# Side-chain requirements for an antibody Fv against a *Moorella thermoacetica* plasmid stabilization protein

An arginine on a helix, one turn from a glutamate, marked the site studied here on the plasmid stabilization system protein of *Moorella thermoacetica*. From this charged pair, the site extended across a hydrophobic patch to strands bearing an exposed lysine.

Target sequence: MNSDYKVVLSSQARKTLAKVDGNTRERLAGAIEGLRKYPPEGDIRALVGRPGQLRCRVGQWRIIFRQNRERCITEIGAILPRGEAYK

Starting Fv: VH: EVQLLESGGGLVQPGGSLRLSCAASGFTFSNYDMSWVRQAPGKGLEWVSAIRPDGDHTYYADSVKGRFTISRDNSKNTLYLQMNSLRAEDTAVYYCAKKFRISNYFDFWGQGTLVTVSS VL: DIQMTQSPSSLSASVGDRVTITCRASQSIDSELNWYQQKPGKAPKLLIYAASTLQSGVPSRFSGSGSGTDFTLTISSLQPEDFATYYCQQSLQDPWTFGQGTKVEIK

Predicted structure:
């Protein structure tokens, strides 16, 4: 019944997951597992001015993502510290 | 260290059944997608089946749908493959493979168990 | 299903040679392409994921490139321990599929 989406990580997201400590990586990984669902699980908000893009809050981090329903893919565009400007 | 150990392979006649097991250690088994991947003698690799951490979501290659059943027992750190209605083309070494949690690749593999389907 | 075609099927090369193996997908897989090494009688071992990211512990002589449909694995200076069969694998959509393999023989 519940089809899980494939996760595809951007280069920025992969690099960020490689750099964070193990506890942070596990928290982010757990949150991303919830984003394999449709509708996605977690603390989700739409990004203002960015149609189709969503934000998942995980403590001091934000996961920027979108879901392609046709292909059942969750695309992780960025993993950013909360409060950080676009860098 | 991560270890995956397959067992249950053997010789079976066409139409027969076999159950493979994969004993896992060295990681929190209940957090990871698991898969079976097979390799026919002298041939390449073929993905067979996958199962989510919760055990409720299972996936199959078309070649095995309706005949094979993947399952897991997280309390015993064990992955299973029930193979029914076996055919000659199912002859292969069957590997247990661990998926990296959030990226789509197999980071650890067992040594495999040979299944031979022959009359 | 996404078909993966490797080239060549086999090759022979000397220690120190630069070796290039190609992999073509029947449709775009973005960068969801992995490379595995398999030695005789052994399970496959991950070398590269996401087309170009080297797995921890893999020697730097291995590198990967490409996106979309065309991908390349390069061994910059072949070593005796690199005798093996190499497989590409797409992981964008089910079923995950492998190339037929490229056997690398050391002269």
């Amino acid at each position: 019944m519940n089809s899980d989406y494939k996760v595809v990580l951007s280069s920025q997201a992969r690099k960020t997951l490689a750099k964070v400590d193990g506890n942070t990586r596990e928290r982010l990984a757990g949150a991303i597992e919830g984003l394999r669902k449709y509708p996605p699980e977690g603390d989700i908000r739409a990004l203002v001015g960015r149609p189709g893009q969503l934000r998942c809050r995980v403590g001091q981090w934000r996961i920027i993502f979108r879901q392609n329903r046709e292909r059942c893919i969750t695309e992780i565009g960025a993993i950013l510290p909360r409060g950080e400007a676009y860098k | 260290e991560v270890q995956l150990l397959e067992s249950g392979g053997g010789l079976v006649q066409p139409g027969g059944s076999l159950r493979l097991s994969c004993a896992a250690s060295g990681f929190t088994f209940s957090n990871y997608d698991m898969s079976w991947v097979r390799q026919a003698p002298g041939k390449g690799l073929e993905w067979v089946s996958a199962i989510r951490p919760d055990g409720d979501h299972t996936y199959y290659a078309d070649s095995v749908k309706g005949r094979f059943t993947i399952s897991r027992d997280n309390s015993k750190n064990t992955l299973y493959l029930q193979m029914n209605s076996l055919r000659a083309e199912d002859t292969a070494v069957y590997y247990c493979a661990k998926k990296f949690r959030i990226s789509n690749y197999f980071d650890f593999w067992g040594q495999g168990t040979l299944v031979t389907v022959s009359s | 299903d996404i078909q993966m075609t490797q080239s060549p099927s086999s090759l022979s090369a000397s220690v120190g040679d630069r070796v290039t193996i190609t992999c073509r997908a029947s449709q775009s897989i973005d960068s969801e392409l992995n490379w595995y090494q398999q030695k005789p009688g052994k399970a496959p071992k991950l070398l590269i994921y996401a087309a170009s990211t080297l797995q921890s512990g893999v020697p730097s002589r291995f590198s990967g490139s490409g996106s979309g449909t065309d991908f390349t694995l390069t061994i910059s200076s072949l070593q005796p321990e690199d005798f093996a069969t190499y497989y590409c694998q797409q992981s964008l959509q089910d079923p995950w599929t492998f190339g037929q393999g490229t056997k690398v023989e050391i002269k």

Binder residues are labelled VH or VL and numbered sequentially along each chain, not by an antibody scheme. All structures and binding effects described here were predicted by computation, not observed experimentally.

In the starting model, VH Asp33 paired with the helical arginine, target Arg36, while VH Arg52 bridged target Asp4 and Glu33. In CDR-H3, VH Arg101 paired with target Glu26, VH Ile102 covered the hydrophobic patch, and VH Asn104 reached the backbone of target Val7. Each variant was built on the best design so far, termed the baseline, and compared with it.

## 1. VH Ile102→Gln, VH Asn104→Leu and VL Trp96→Asp

Predicted affinity following these three mutations, with the starting design as reference, decreased. VH Ile102 had rested against target Leu17, Ala29 and Ile32, VH Asn104 had hydrogen-bonded to target Val7, and VL Trp96 had lain against target Lys6. The variant could not be placed reliably. Making two hydrophobic residues polar and removing a hydrogen-bonding amide were all plausible costs, but they could not be separated.

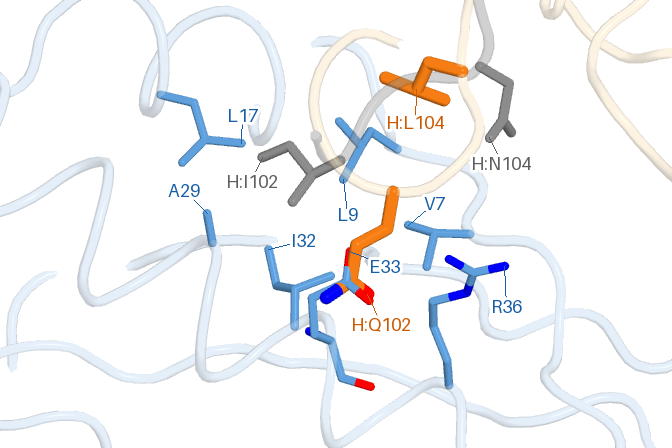
VH Ile102→Gln and Asn104→Leu are overlaid on the earlier pose, with old side chains gray, new ones orange and target residues, including Val7, Leu17, Ala29 and Ile32, blue. Throughout, dashed lines are the polar contacts of just the one model drawn; the discussion ignores those that don't recur across predictions.

## 2. VL Thr53→Asn

What VL Thr53→Asn did was reduce predicted binding. The threonine had only grazed target Arg14, and no dependable complex emerged with asparagine. So marginal a contact did not explain the loss.

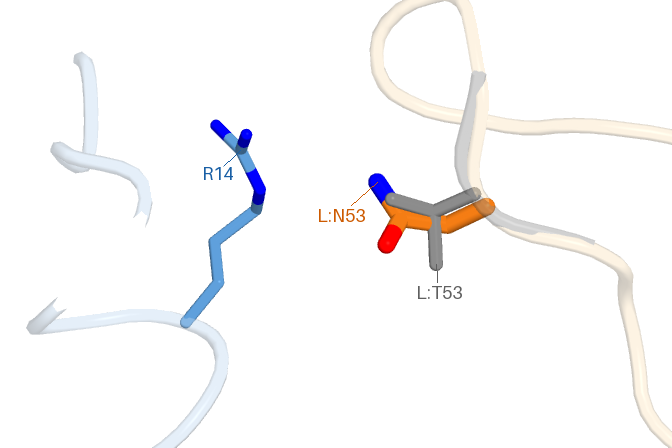
VL Thr53→Asn is overlaid on the earlier pose beside target Arg14.

## 3. VH Asp33→Ser

The binder was modified through VH Asp33→Ser, and its computed affinity fell. The aspartate had formed a salt bridge with target Arg36, which a neutral serine could not supply. The new geometry was uncertain, but because VH Arg52 and Lys99 also lay near that arginine, the carboxylate had probably offset a crowding of positive charge.

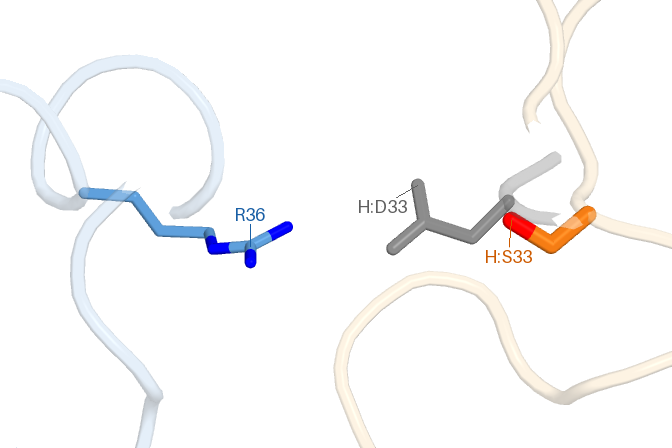
VH Asp33→Ser is shown with target Arg36.

## 4. VH Ser103→Asp, VL Leu92→Ile and VL Asp94→Glu

These mutations, when placed in the baseline, left predicted binding about where it was. VH Asp103 gained a salt bridge to target Arg14, but VL Ile92 lost the packing against target Ile73, and VL Glu94 did not keep the bridge to target Lys6.

Elsewhere, VH Tyr32 and His57 gained contacts with target Glu26 and Asp4, respectively, while links to target Arg36, Val7 and Val8 were lost. Gains and losses apparently cancelled, and the starting design was retained.

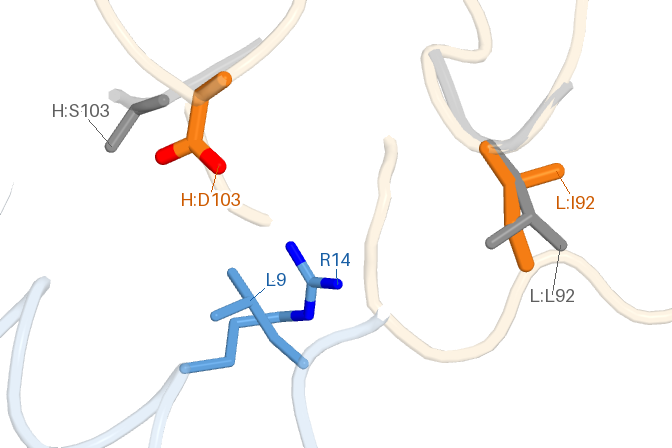
VL Leu92→Ile and VH Ser103→Asp appear with target Leu9 and Arg14, the old binder overlaid on the new pose.

## 5. VH Asn31→Lys and VL Asp94→Asn

Next to the baseline, this variant was predicted to bind better. VH Asn31 had lacked a stable partner, whereas the longer, positive lysine formed a salt bridge with target Glu26. VL Asn94 gave up the bridge to target Lys6 and only brushed it. The new ion pair may have outweighed the old, although neither mutation was tested alone. Both were carried forward.

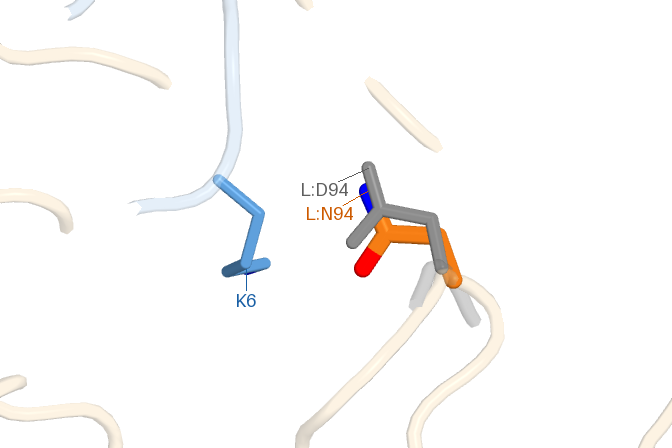
VL Asp94→Asn is shown with target Lys6.

## 6. VH Arg52→Gly

Were VH Arg52→Gly adopted, the target would be expected to be held far more weakly. The arginine had formed salt bridges with target Asp4 and Glu33 and packed against target Asp4 and Arg36. Glycine offered neither charge nor bulk, and no convincing complex was obtained. The arginine's attractions seemed to outweigh its proximity to a like charge.

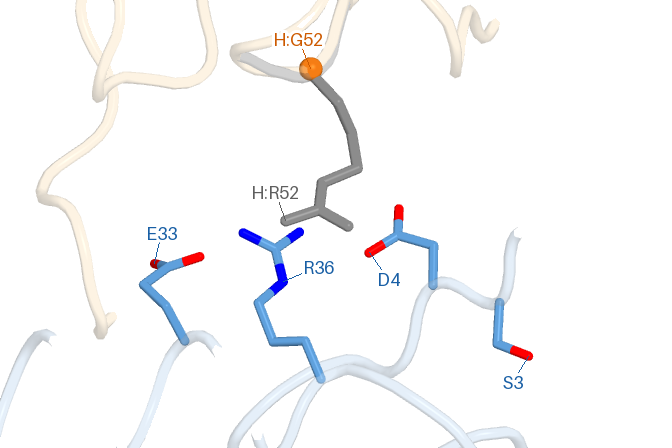
VH Arg52→Gly is overlaid on the earlier pose with target Ser3, Asp4, Glu33 and Arg36.

## 7. VL Ala50→Leu and VL Ser91→Asn

Modelled affinity following these two mutations decreased sharply from the baseline. VL Ala50 had sat against target Arg14, while VL Ser91 had scarcely reached target Lys6. Both replacements were larger and may have crowded the interface, though the variant's position was too uncertain to confirm a clash.

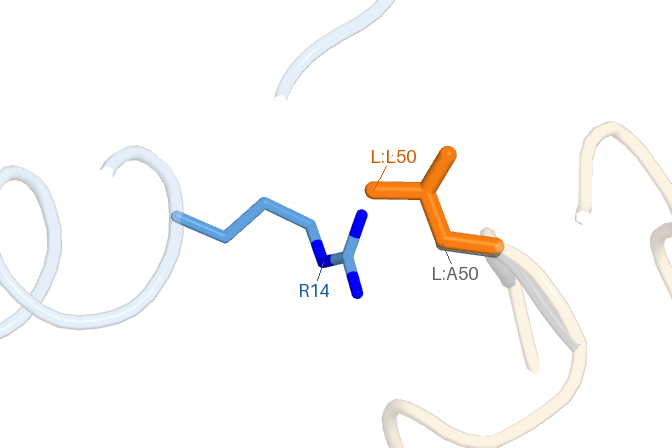
VL Ala50→Leu is overlaid on the earlier pose beside target Arg14.

## 8. VH Tyr59→Leu and VL Ala50→Ser

What this pair did was greatly reduce predicted binding, leaving no well-defined complex. Leucine could not reproduce the hydrogen bond from VH Tyr59 to target Asp4, and serine added a hydroxyl where VL Ala50 had met target Arg14. A small nonpolar residue may suit VL position 50, but both of its replacements came with a second mutation.

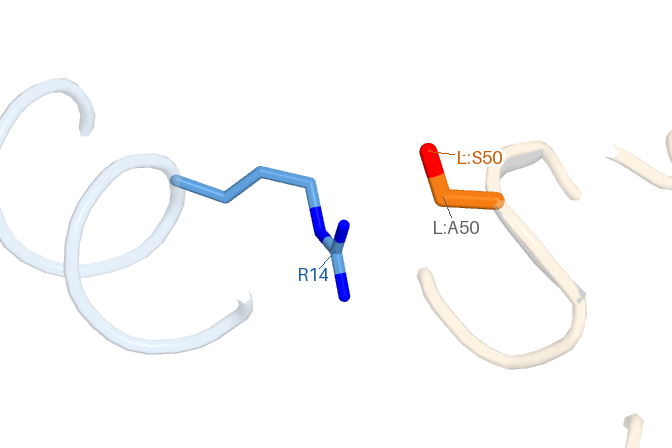
VL Ala50→Ser is overlaid on the earlier pose beside target Arg14.

## 9. VH Arg52→Lys and VL Thr53→Glu

The binder was altered through these two mutations, and its computed affinity fell steeply. The variant's contacts could not be assigned. Lysine kept the charge of VH Arg52 but lacked the broad guanidinium group that had probably helped span target Asp4 and Glu33. The acid at VL position 53, on the fringe of target Arg14, may also have contributed.

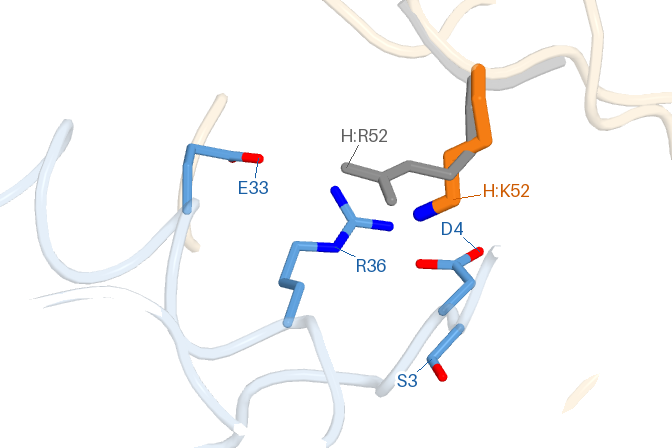
VH Arg52→Lys is overlaid on the earlier pose with target Ser3, Asp4, Glu33 and Arg36.

## 10. VH Lys31→Arg and VH Asp56→Ser

These mutations, when placed in the baseline, shifted predicted binding unfavorably. The salt bridge from VH Lys31 to target Glu26 dwindled to a glancing contact with arginine, while VH position 56 skimmed target Asn2 both before and after. The lost bridge was the likelier cause, suggesting that side-chain shape mattered alongside charge.

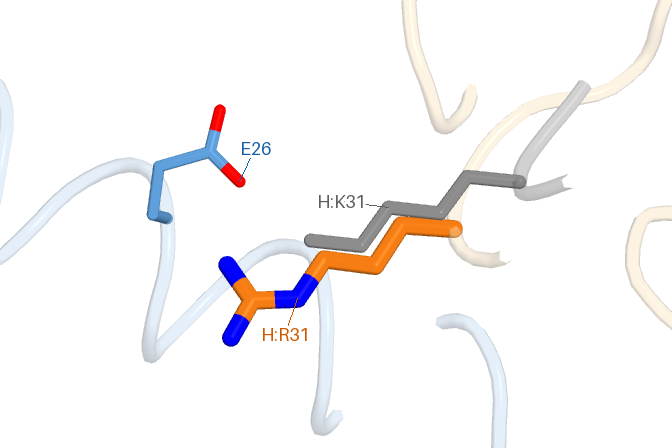
VH Lys31→Arg is shown with target Glu26.

## 11. VL Gln93→Tyr

Next to the baseline, the VL Gln93→Tyr variant bound better in the model. Glutamine had made no lasting contact, whereas tyrosine hydrogen-bonded to target Arg71. Its rigid ring presumably helped position the residue against that target loop. This single mutation joined the baseline.

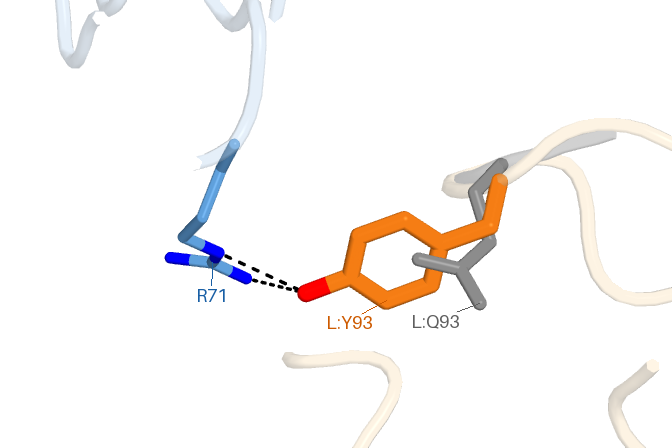
VL Gln93→Tyr is shown with target Arg71.

## 12. VH Asn104→Gln

With VH Asn104→Gln in place, the target was predicted to be held more weakly. Both amides packed against target Lys6 and hydrogen-bonded to the backbone of target Val7, so the contacts did not explain the difference. The extra methylene may have made the same bond more costly to form.

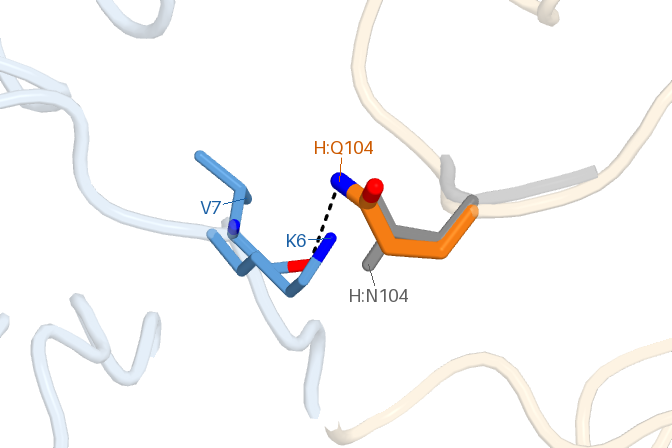
VH Asn104→Gln is shown with target Lys6 and Val7.

## 13. VH Arg52→Phe, VH Ile102→Val and VL Tyr93→Asn

Predicted affinity following these three mutations dropped far below that of the baseline, and no trustworthy arrangement was found. Phenylalanine could not form salt bridges with target Asp4 and Glu33, valine shortened the residue covering the hydrophobic patch, and asparagine replaced the tyrosine that had reached target Arg71. The outcome matched the other replacements of VH Arg52, without isolating its share.

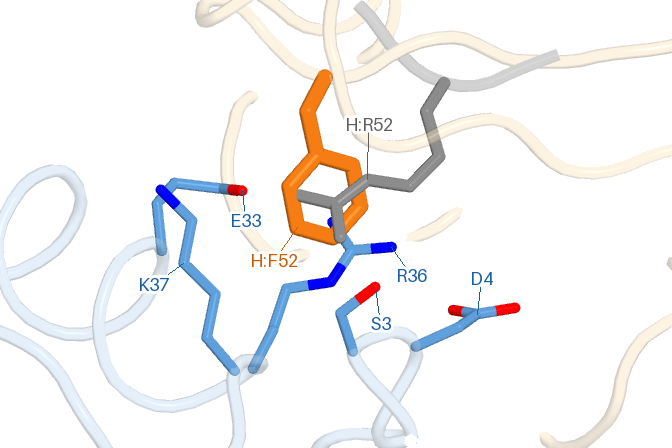
VH Arg52→Phe is shown with target Ser3, Asp4, Glu33, Arg36 and Lys37.

## 14. VH Ile102→Val and VL Thr53→Asn

What these two mutations did was boost predicted binding. VH Val102 kept contact with target Leu9, Ala29 and Ile32 but no longer reached Leu17. VL Asn53, like threonine, only grazed target Arg14, yet that arginine gained a hydrogen bond from VH Ser103 and packing from VL Tyr49.

Because VL Thr53→Asn alone had been unfavorable in the starting design, context appeared to matter. The smaller valine may have let neighboring residues settle around target Arg14. Both mutations were retained.

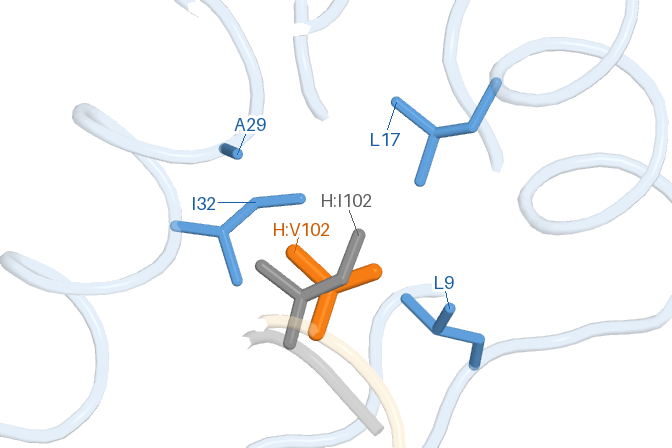
VH Ile102→Val is shown with target Leu9, Leu17, Ala29 and Ile32.

## 15. VL Ser31→Asp and VL Trp96→Tyr

The binder was modified through this pair, and its modelled affinity fell. VL Asp31 formed a new salt bridge with target Arg14, and VL Tyr96 turned a faint contact with target Lys6 into a hydrogen bond. However, VH Ser103 lost its bond to target Arg14, and VH Val102 parted from target Leu9. These losses may have outweighed the gains, even though VH Asp33 also moved away from the like-charged target Glu33.

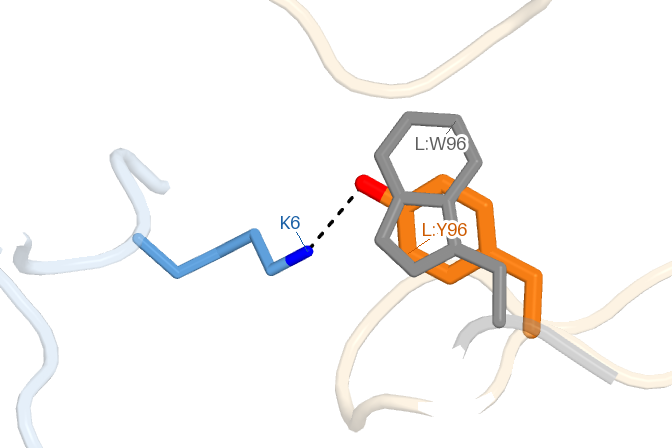
VL Trp96→Tyr is shown with target Lys6.

## 16. VH Tyr32→His, VH Phe100→His and VL Ile29→Val

These three mutations, when placed in the baseline, shifted predicted binding favorably and were kept. None of the positions touched the target consistently before or after, although the backbone of VL Leu92 gained a hydrogen bond to target Lys6. An indirect adjustment of the loops was plausible, but no single mutation could be credited.

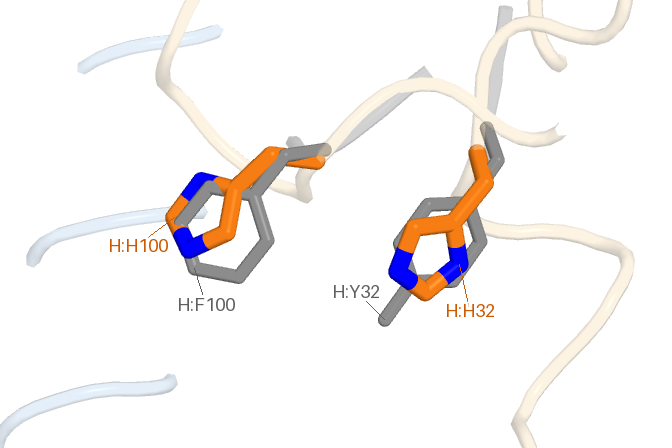
VH Tyr32→His and Phe100→His are shown, with no target residue near enough to be drawn.

## The final design and the preferences of the site

Variant 16 was the best overall, with a confidently modelled interface and far better predicted binding than the start. It carried Asn31→Lys, Tyr32→His, Phe100→His and Ile102→Val in VH, and Ile29→Val, Thr53→Asn, Gln93→Tyr and Asp94→Asn in VL.

Final Fv: VH: EVQLLESGGGLVQPGGSLRLSCAASGFTFSKHDMSWVRQAPGKGLEWVSAIRPDGDHTYYADSVKGRFTISRDNSKNTLYLQMNSLRAEDTAVYYCAKKHRVSNYFDFWGQGTLVTVSS VL: DIQMTQSPSSLSASVGDRVTITCRASQSVDSELNWYQQKPGKAPKLLIYAASNLQSGVPSRFSGSGSGTDFTLTISSLQPEDFATYYCQQSLYNPWTFGQGTKVEIK

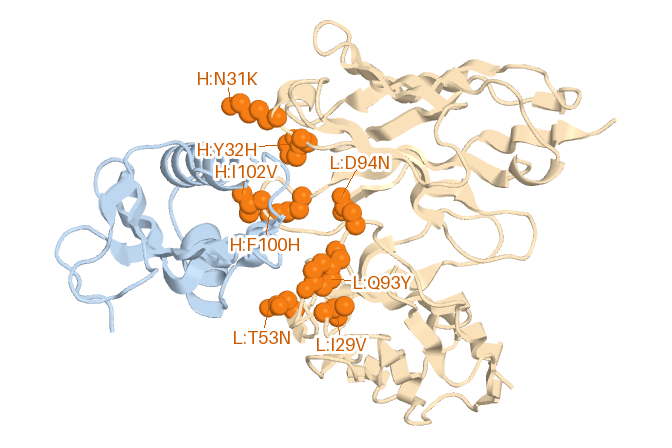
The final complex shows the target in pale blue and the binder in pale orange, with side chains that differ from the start as orange spheres.

On the charged side of the site, the predictions favored arginine at VH 52, facing target Asp4, and aspartate at VH 33, facing target Arg36; single mutations supported both. Lysine at VH 31 joined the untested VH Arg101 around target Glu26. At the center, they favored a compact hydrophobic residue at VH 102 against target Ala29 and Ile32, and the short amide of asparagine at VH 104 against the backbone of target Val7. In VL, Tyr93 was preferred for target Arg71, accompanied by Leu92 against target Ile73 and Asn94 hydrogen-bonded to target Lys6.

The predictions argued against replacing VH Arg52, removing the charge of VH Asp33 or lengthening VH Asn104. With less certainty, since the mutations came in combination, they also disfavored a polar residue at VH 102 and a larger or polar one at VL 50. New salt bridges to target Arg14 brought no net predicted gain when existing packing and hydrogen bonds were lost alongside them.